Biochemist: An arginine stands out in this site on a bacterial DUF3782 domain-containing protein. Our binder is an antibody Fv, with heavy (HC) and light (LC) chains numbered sequentially.

Target: MNDKNEKEAEIDLLLVNKEYSLAVETKTTLTVEDIKNYIQRLDKLQKYPIRTILNTKLIGAVAGINIESDAGKYAYSQGLFVLKQKGEIVEIANDDKFKPREWEIK

Starting design: VH: QVQLQESGAELMKPGASVKLSCKTSGYTFTDYNIEWLKQRPGHGLEWVGEIDPEDGRTKYNEKFKGRATFTADTSSNMAYMQLSSLTTEDSAIYYCARVNNELGGLDDYWGQGTSVTVSS VL: DIVMTQSPSSLSVSAGEKVTLSCKSSQSLLLFSGDTNMLAWYQQKPGQAPKLLIYGASKRYSGVPDRFTGSGSGTDFTLTISSVQAEDLAVYYCQNYLQVVLTFGAGTKLELK

Predicted starting complex, target first:
């Protein structure tokens, strides 16, 4: 009936600079399960890379309009940026002590 | 000026091995991968593989795995491709090219090509 | 591997004509769900190495004249030369660079009548 809203996930890949690439997964509602699945996709991308991110360090980020409390904490603990959408603005929810996990792409 | 200068033409017999060279200048050799490409008339271009000169890591096209070997010498800024067990199908022009990650892994500078002829 | 198919295999035109070259890929070249296509076009003049013309399907490389325009998305791509000049006589290759293994089309040879 209304099943489109729960499954929508989009991964954007950006080359930030010569040394880093960034993958962002966006969901309307971000859950712990979404983050676990996303990490598995990053692990797979490290093992089977695409050419544009070759020889970079891949950084992961998750974004959502609705971020479940335990999902935000879980993403932080796994070394992922957490991006919260506030209208037209996206804010980084991670504090200044956050250290991102780096997936080295060789 | 970035420049890749390849070695001269090679005349080879079937079953032999050939080693092609690619001398680079005008940039920091270890900052960019070098890849090798094969061009035969009527077959277009084929990717042979690439080498990271910083740590010597290589990737090969499956079609050439076991016959192609890449090396790099950072003291002379030279990349090499050795191709063994030559057949007449290996007759081609071979290019070395520099991989630019800022272009998403495209080849921004190419050598002039080395002609390899394999005939009995 | 992603197969790249170019058409026509050759094309003979008069100077000043507009030409359109086709390139089709066996799989989408879109990077994930974004709008960036990992498709490049190269020009190869006789006796020379290929030179990059277009990357990202539509972005002109440095020094490439405005008459060269890349377009298309997904699996269908086009290189357009708005007014062919004598120095444009070459073979044109499209190339997939989405995957680590680069694949090229067989080329379109552009000749002047």
């Amino acid at each position: 009936m209304n099943d489109k809203n729960e499954k929508e996930a989009e991964i954007d890949l950006l080359l930030v600079n010569k040394e880093y690439s960034l993958a962002v997964e966006t969901k309307t509602t971000l859950t712990v399960e979404d983050i676990k699945n996303y990490i598995q996709r990053l692990d797979k991308l490290q093992k089977y890379p695409i050419r544009t991110i070759l020889n970079t360090k891949l950084i992961g980020a998750v974004a959502g309009i609705n971020i479940e409390s335990d999902a935000g904490k879980y993403a932080y603990s796994q070394g992922l940026f957490v991006l919260k959408q506030k209208g037209e603005i996206v804010e980084i929810a991670n504090d200044d002590k956050f250290k991102p996990r780096e997936w080295e792409i060789k | 000026q970035v420049q890749l200068q390849e070695s001269g033409a090679e005349l080879m017999k079937p079953g032999a091995s050939v080693k092609l060279s690619c001398k680079t200048s005008g940039y920091t050799f270890t900052d960019y991968n070098i890849e090798w490409l094969k061009q035969r008339p009527g077959h277009g271009l084929e990717w042979v593989g690439e080498i990271d000169p910083e740590d010597g890591r290589t990737k090969y096209n499956e079609k050439f795995k076991g016959r192609a070997t890449f090396t790099a010498d950072t003291s002379s800024n030279m990349a090499y491709m050795q191709l063994s067990s030559l057949t007449t199908e290996d007759s081609a022009i071979y290019y070395c090219a520099r991989v630019n990650n800022e272009l998403g892994g495209l080849d921004d500078y190419w050598g002039q090509g080395t002609s390899v002829t394999v005939s009995s | 591997d992603i197969v790249m198919t170019q058409s026509p295999s050759s094309l003979s035109v008069s100077a000043g004509e507009k030409v359109t070259l086709s390139c089709k890929s066996s799989q989408s070249l879109l990077l994930f769900s974004g709008d960036t296509n990992m498709l490049a076009w190269y020009q190869q003049k006789p006796g020379q190495a290929p030179k990059l013309l277009i990357y990202g399907a539509s972005k002109r490389y440095s020094g490439v004249p405005d008459r060269f325009t890349g377009s298309g998305s997904g699996t269908d791509f086009t290189l357009t030369i708005s007014s062919v000049q004598a120095e444009d006589l070459a073979v044109y290759y499209c190339q997939n660079y989405l995957q680590v293994v680069l694949t090229f089309g067989a080329g379109t040879k552009l000749e002047l009548k």

Structural biologist: That is target R51, which forms salt bridges with HC E35 and E50. Every structure and outcome here is inferred from computer prediction, not measured.

Biochemist: LC S33 hydrogen-bonds to the backbone of target I11. True or false: S33→G boosts predicted affinity.

Structural biologist: False; it stays about level, so the starting design remains the current lead. Glycine makes no stable contact, suggesting that bond is dispensable.

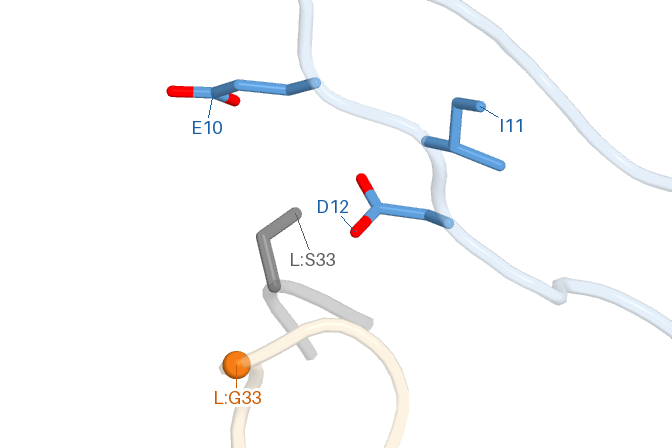
LC S33→G near target E10, I11 and D12, with old side chains gray, new ones orange and target residues blue. In every panel, a dashed line is a polar contact in that particular model; some don't hold up in repeat predictions, and the text doesn't count them.

Biochemist: Next come HC E50→D and LC F32→L, L98→A and L102→V. F32 rests against target I11, L13 and L45; the others contact R51. Is predicted binding preserved, improved or reduced?

Structural biologist: Reduced, with no reliable binding pose. Every side chain shrinks, perhaps loosening the fit, but no single substitution can be blamed.

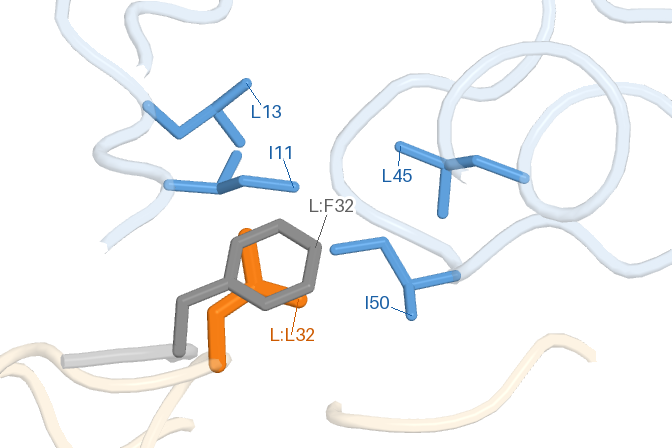
LC F32→L beside target I11, L13, L45 and I50.

Biochemist: HC G105 hydrogen-bonds through its backbone to target R51. With G105→L alone, would predicted binding stay the same?

Structural biologist: No, it would decrease, and the pose becomes uncertain. A branched, nonpolar side chain may suit this polar spot poorly.

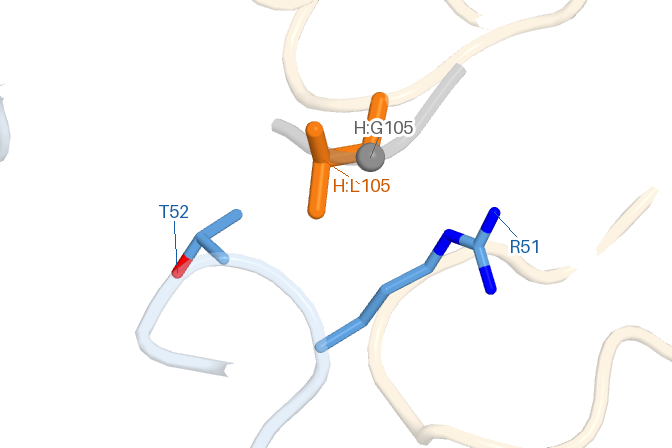
HC G105→L beside target R51 and T52.

Biochemist: Take HC R57→K with LC G34→F, V100→T and L102→P. Respectively, the originals touch target K106, graze D12, contact P49, R51 and L54, and lean on R51. Does predicted affinity rise?

Structural biologist: It falls, with no trustworthy pose. Threonine adds polarity at a hydrophobic contact and proline constrains the backbone; either might contribute.

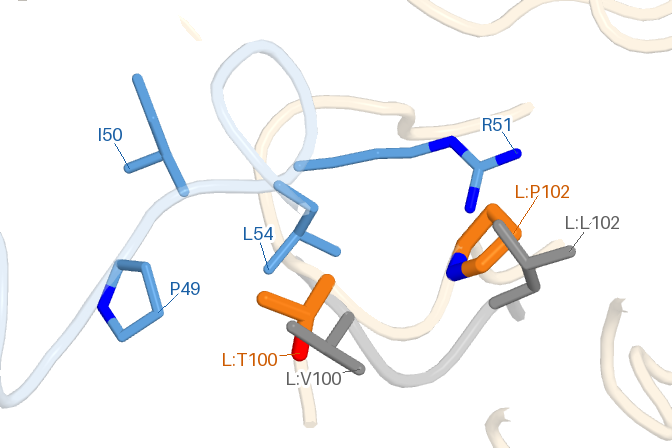
LC V100→T and L102→P near target P49, I50, R51 and L54.

Biochemist: Now HC E102→D, HC G105→N and LC F32→P. E102 brushes target L15, G105 bonds to R51, and F32 covers I11, L13 and L45. Which way does the prediction go?

Structural biologist: Binding improves, making this the current lead. HC N105 keeps the backbone bond, lies against target R51 and adds hydrogen bonds to the R51 and T52 backbone. LC P32 meets I11 and I50, while HC D102 has no steady partner. The new bonds may outweigh losing the HC E50 salt bridge and LC packing from M38 to T52 and V100 to P49, though credit belongs to the group.

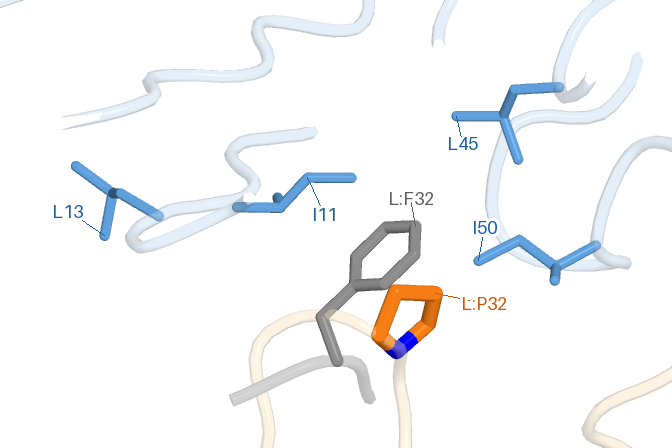
LC F32→P beside target I11, L13, L45 and I50.

Biochemist: LC Q99 grazes target R51. Would Q99→R alone leave predicted binding unchanged?

Structural biologist: Roughly, yes, so it is not kept. Arginine only skims target E8, I50 and R51, forming no salt bridge.

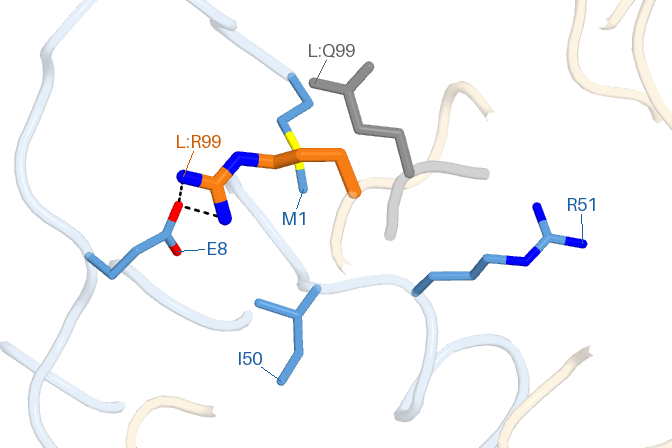
LC Q99→R near target E8, I50 and R51.

Biochemist: Consider HC D31→Y, R57→F and N105→L, plus LC L102→Y. D31 bonds through its backbone to target K18, R57 brushes N55 and E104, and the others hold R51. True or false: predicted affinity rises.

Structural biologist: False; it drops sharply, with no dependable pose. Leucine cannot make asparagine's side-chain hydrogen bonds, though the new aromatic rings could also interfere.

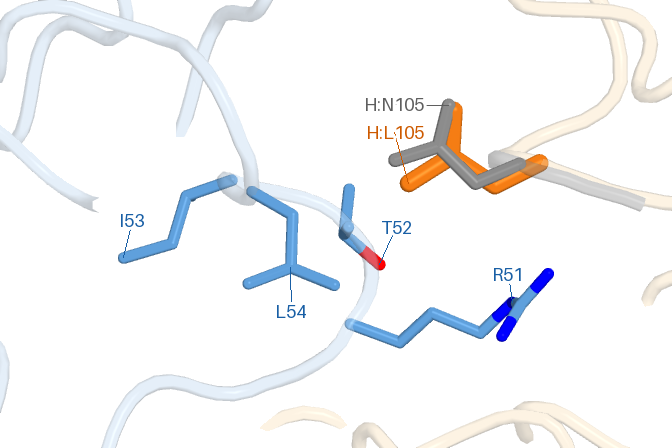
HC N105→L laid onto the earlier design's pose, beside target R51, T52, I53 and L54.

Biochemist: What about HC D31→N, G104→F and N105→A with LC V100→L? In order, the originals contact target K18, T52 faintly, R51 and T52, and R51 and L54.

Structural biologist: Predicted binding is greatly reduced, and placement is uncertain. Alanine also lacks the amide, and phenylalanine may crowd the loop, but their effects cannot be separated.

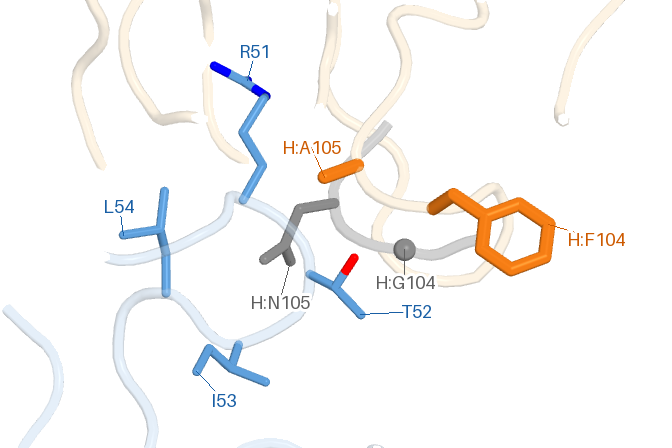
HC N105→A and G104→F near target R51, T52, I53 and L54.

Biochemist: LC Y97 only brushes target R51. Would predicted binding hold with just Y97→H?

Structural biologist: No, it would fall steeply, leaving no credible pose. So faint a contact doesn't explain that; tyrosine may support the surrounding loops.

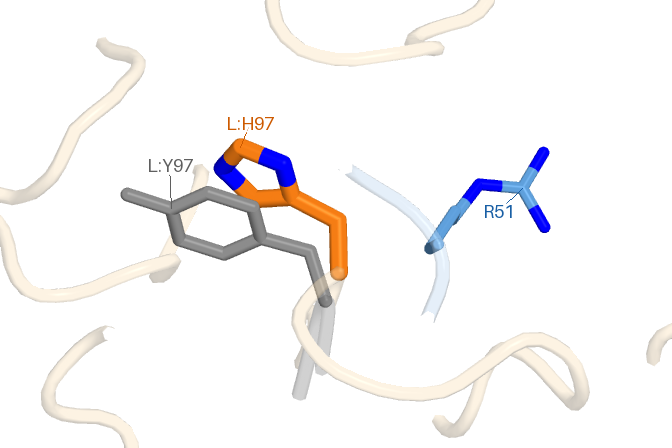
LC Y97→H beside target R51.

Biochemist: HC D52 has no stable target partner. Does D52→N raise predicted affinity?

Structural biologist: It stays about level, and the current lead stands. Asparagine just grazes target N55, so the lost charge seems unimportant.

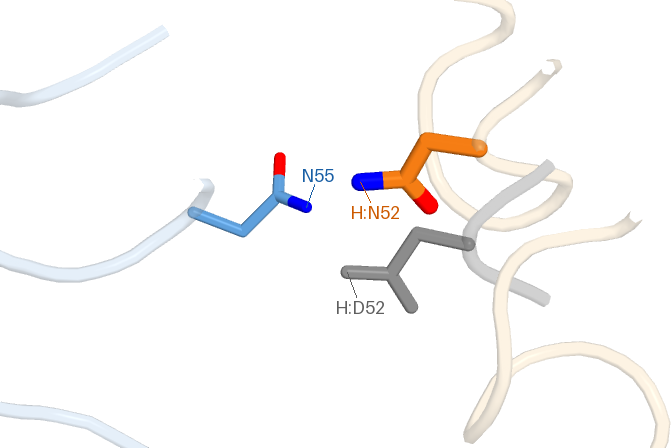
HC D52→N near target N55.

Biochemist: Next, HC D102→E, N105→G and L106→I. Only N105 has steady contacts, with target R51 and T52. Is predicted binding preserved, improved or reduced?

Structural biologist: Greatly reduced, without a convincing pose. Restoring glycine removes the amide, which again suggests its importance without isolating it.

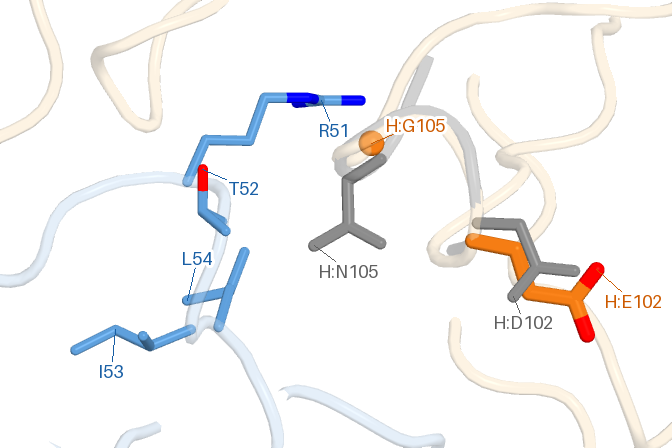
HC N105→G and D102→E, with target R51, T52, I53 and L54.

Biochemist: Suppose HC D52→N joins LC S33→G, L39→V and Q99→R. S33 now skims target I11 through L14, Q99 grazes R51, and the others lack steady contacts. Would predicted binding stay the same?

Structural biologist: No, it would increase, and this becomes the current lead. LC G33 makes backbone-to-backbone hydrogen bonds with target I11 and L14. LC L31 gains packing against L14 and T52, while LC L98 loses I50. LC R99 touches only lightly; HC N52 and LC V39 make no lasting contact. Glycine may let the reshaped loop approach the target strand, yet it changed little in the starting design, and L39→V has no separate trial.

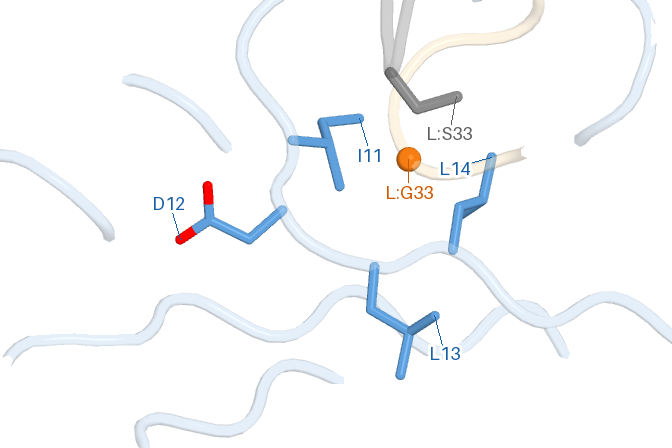
LC S33→G beside target I11, D12, L13 and L14.

Biochemist: HC V99 lightly touches target R51. True or false: V99→A boosts predicted affinity.

Structural biologist: True, and it is carried forward. Alanine has no steady contact, but HC N33, N52 and R57 gain hydrogen bonds to target N55. Removing bulk probably lets neighboring loops settle.

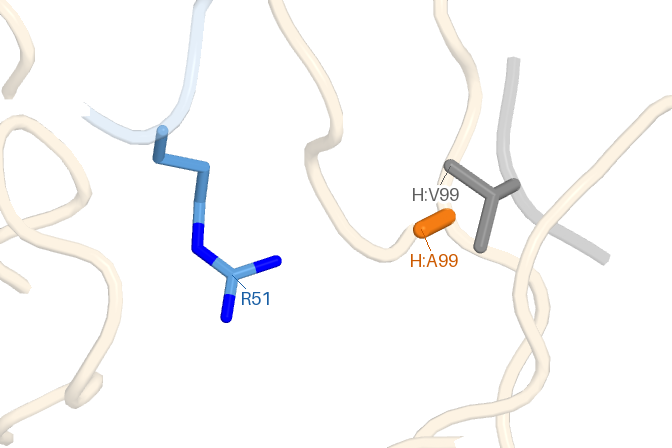
HC V99→A near target R51.

Biochemist: Then HC N101→A with LC G33→K, V100→T and L102→F. N101 grazes target K18, G33 bonds to I11 and L14, V100 contacts P49, R51 and L54, and L102 meets R51. How does binding fare?

Structural biologist: It is predicted to be much weaker, with no reliable pose. Lysine could obstruct the backbone pairing, or the other substitutions could disturb the packing around R51.

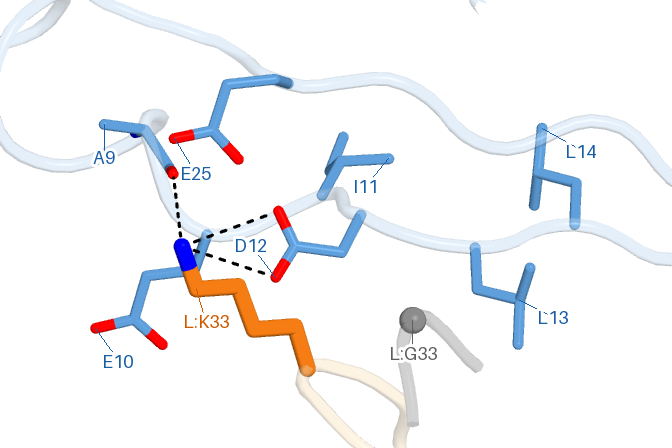
LC G33→K near target I11, D12, L13 and L14.

Biochemist: Take HC Y32→H, D55→N and R57→K. Only R57 has steady contacts, bonding to target N55 and resting against K106. Would predicted binding hold?

Structural biologist: No, it would decrease. Lysine still meets K106 but loses the hydrogen bond and brings like charges close, a possible cost.

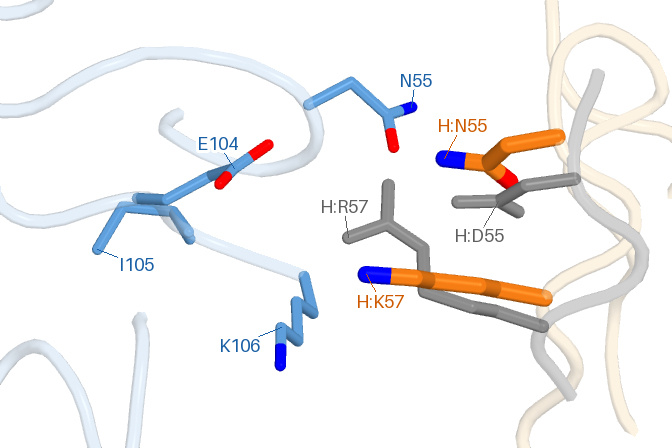
HC R57→K and D55→N near target N55, E104, I105 and K106.

Biochemist: And HC D55→N and R57→K with HC N101→P, replacing a residue that brushes target K18? Does predicted affinity rise?

Structural biologist: It stays about level, so the current lead stands. Lysine again loses the bond to target N55, this time without the close charge pairing; proline has no stable contact. R57→K alone therefore cannot explain the previous decline, and Y32→H may have hurt or N101→P compensated.

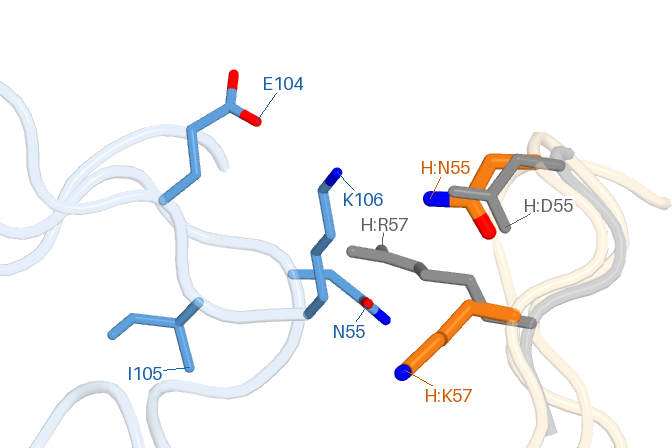
HC R57→K and D55→N beside target N55, E104, I105 and K106.

Biochemist: Which design is best overall?

Structural biologist: The one carrying HC D52→N, V99→A, E102→D and G105→N with LC F32→P, S33→G, L39→V and Q99→R. Its predicted binding far exceeds the starting design's, though the interface is only moderately certain.

Final design: VH: QVQLQESGAELMKPGASVKLSCKTSGYTFTDYNIEWLKQRPGHGLEWVGEINPEDGRTKYNEKFKGRATFTADTSSNMAYMQLSSLTTEDSAIYYCARANNDLGNLDDYWGQGTSVTVSS VL: DIVMTQSPSSLSVSAGEKVTLSCKSSQSLLLPGGDTNMVAWYQQKPGQAPKLLIYGASKRYSGVPDRFTGSGSGTDFTLTISSVQAEDLAVYYCQNYLRVVLTFGAGTKLELK

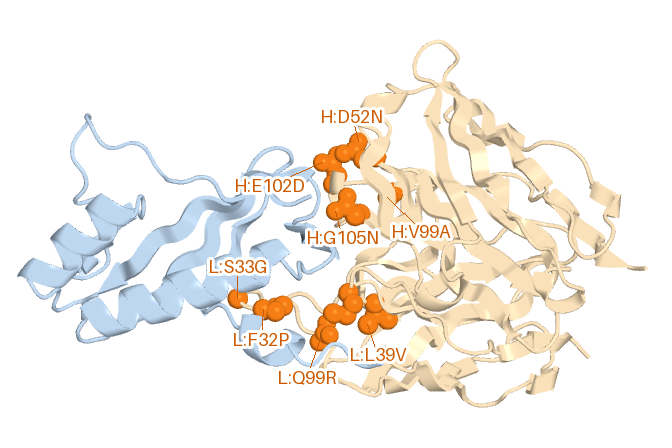
The final complex, with the target pale blue, the binder pale orange and changed side chains as orange spheres.

Biochemist: What does this target want from a binder?

Structural biologist: The predictions favor enclosing target R51. Acidic HC E35 and E50 both pair with it in the final model, HC N105 offers an amide to its backbone, LC residues 98 to 100 supply backbone hydrogen bonds, and LC L102 packs alongside.

Nonpolar LC L31, P32 and V100 cover target I11, L14, P49, I50, T52 and L54, while tiny LC G33 pairs with the backbone. Polar HC N33, N52 and R57 surround target N55, apparently helped by a small residue at HC 99. HC D102 forms a salt bridge with target K18, and HC K59 bonds to the K106 backbone.

The predictions most directly disfavor leucine at HC 105 and histidine at LC 97. Grouped substitutions also caution, less conclusively, against losing the HC 105 amide or replacing LC V100 and L102.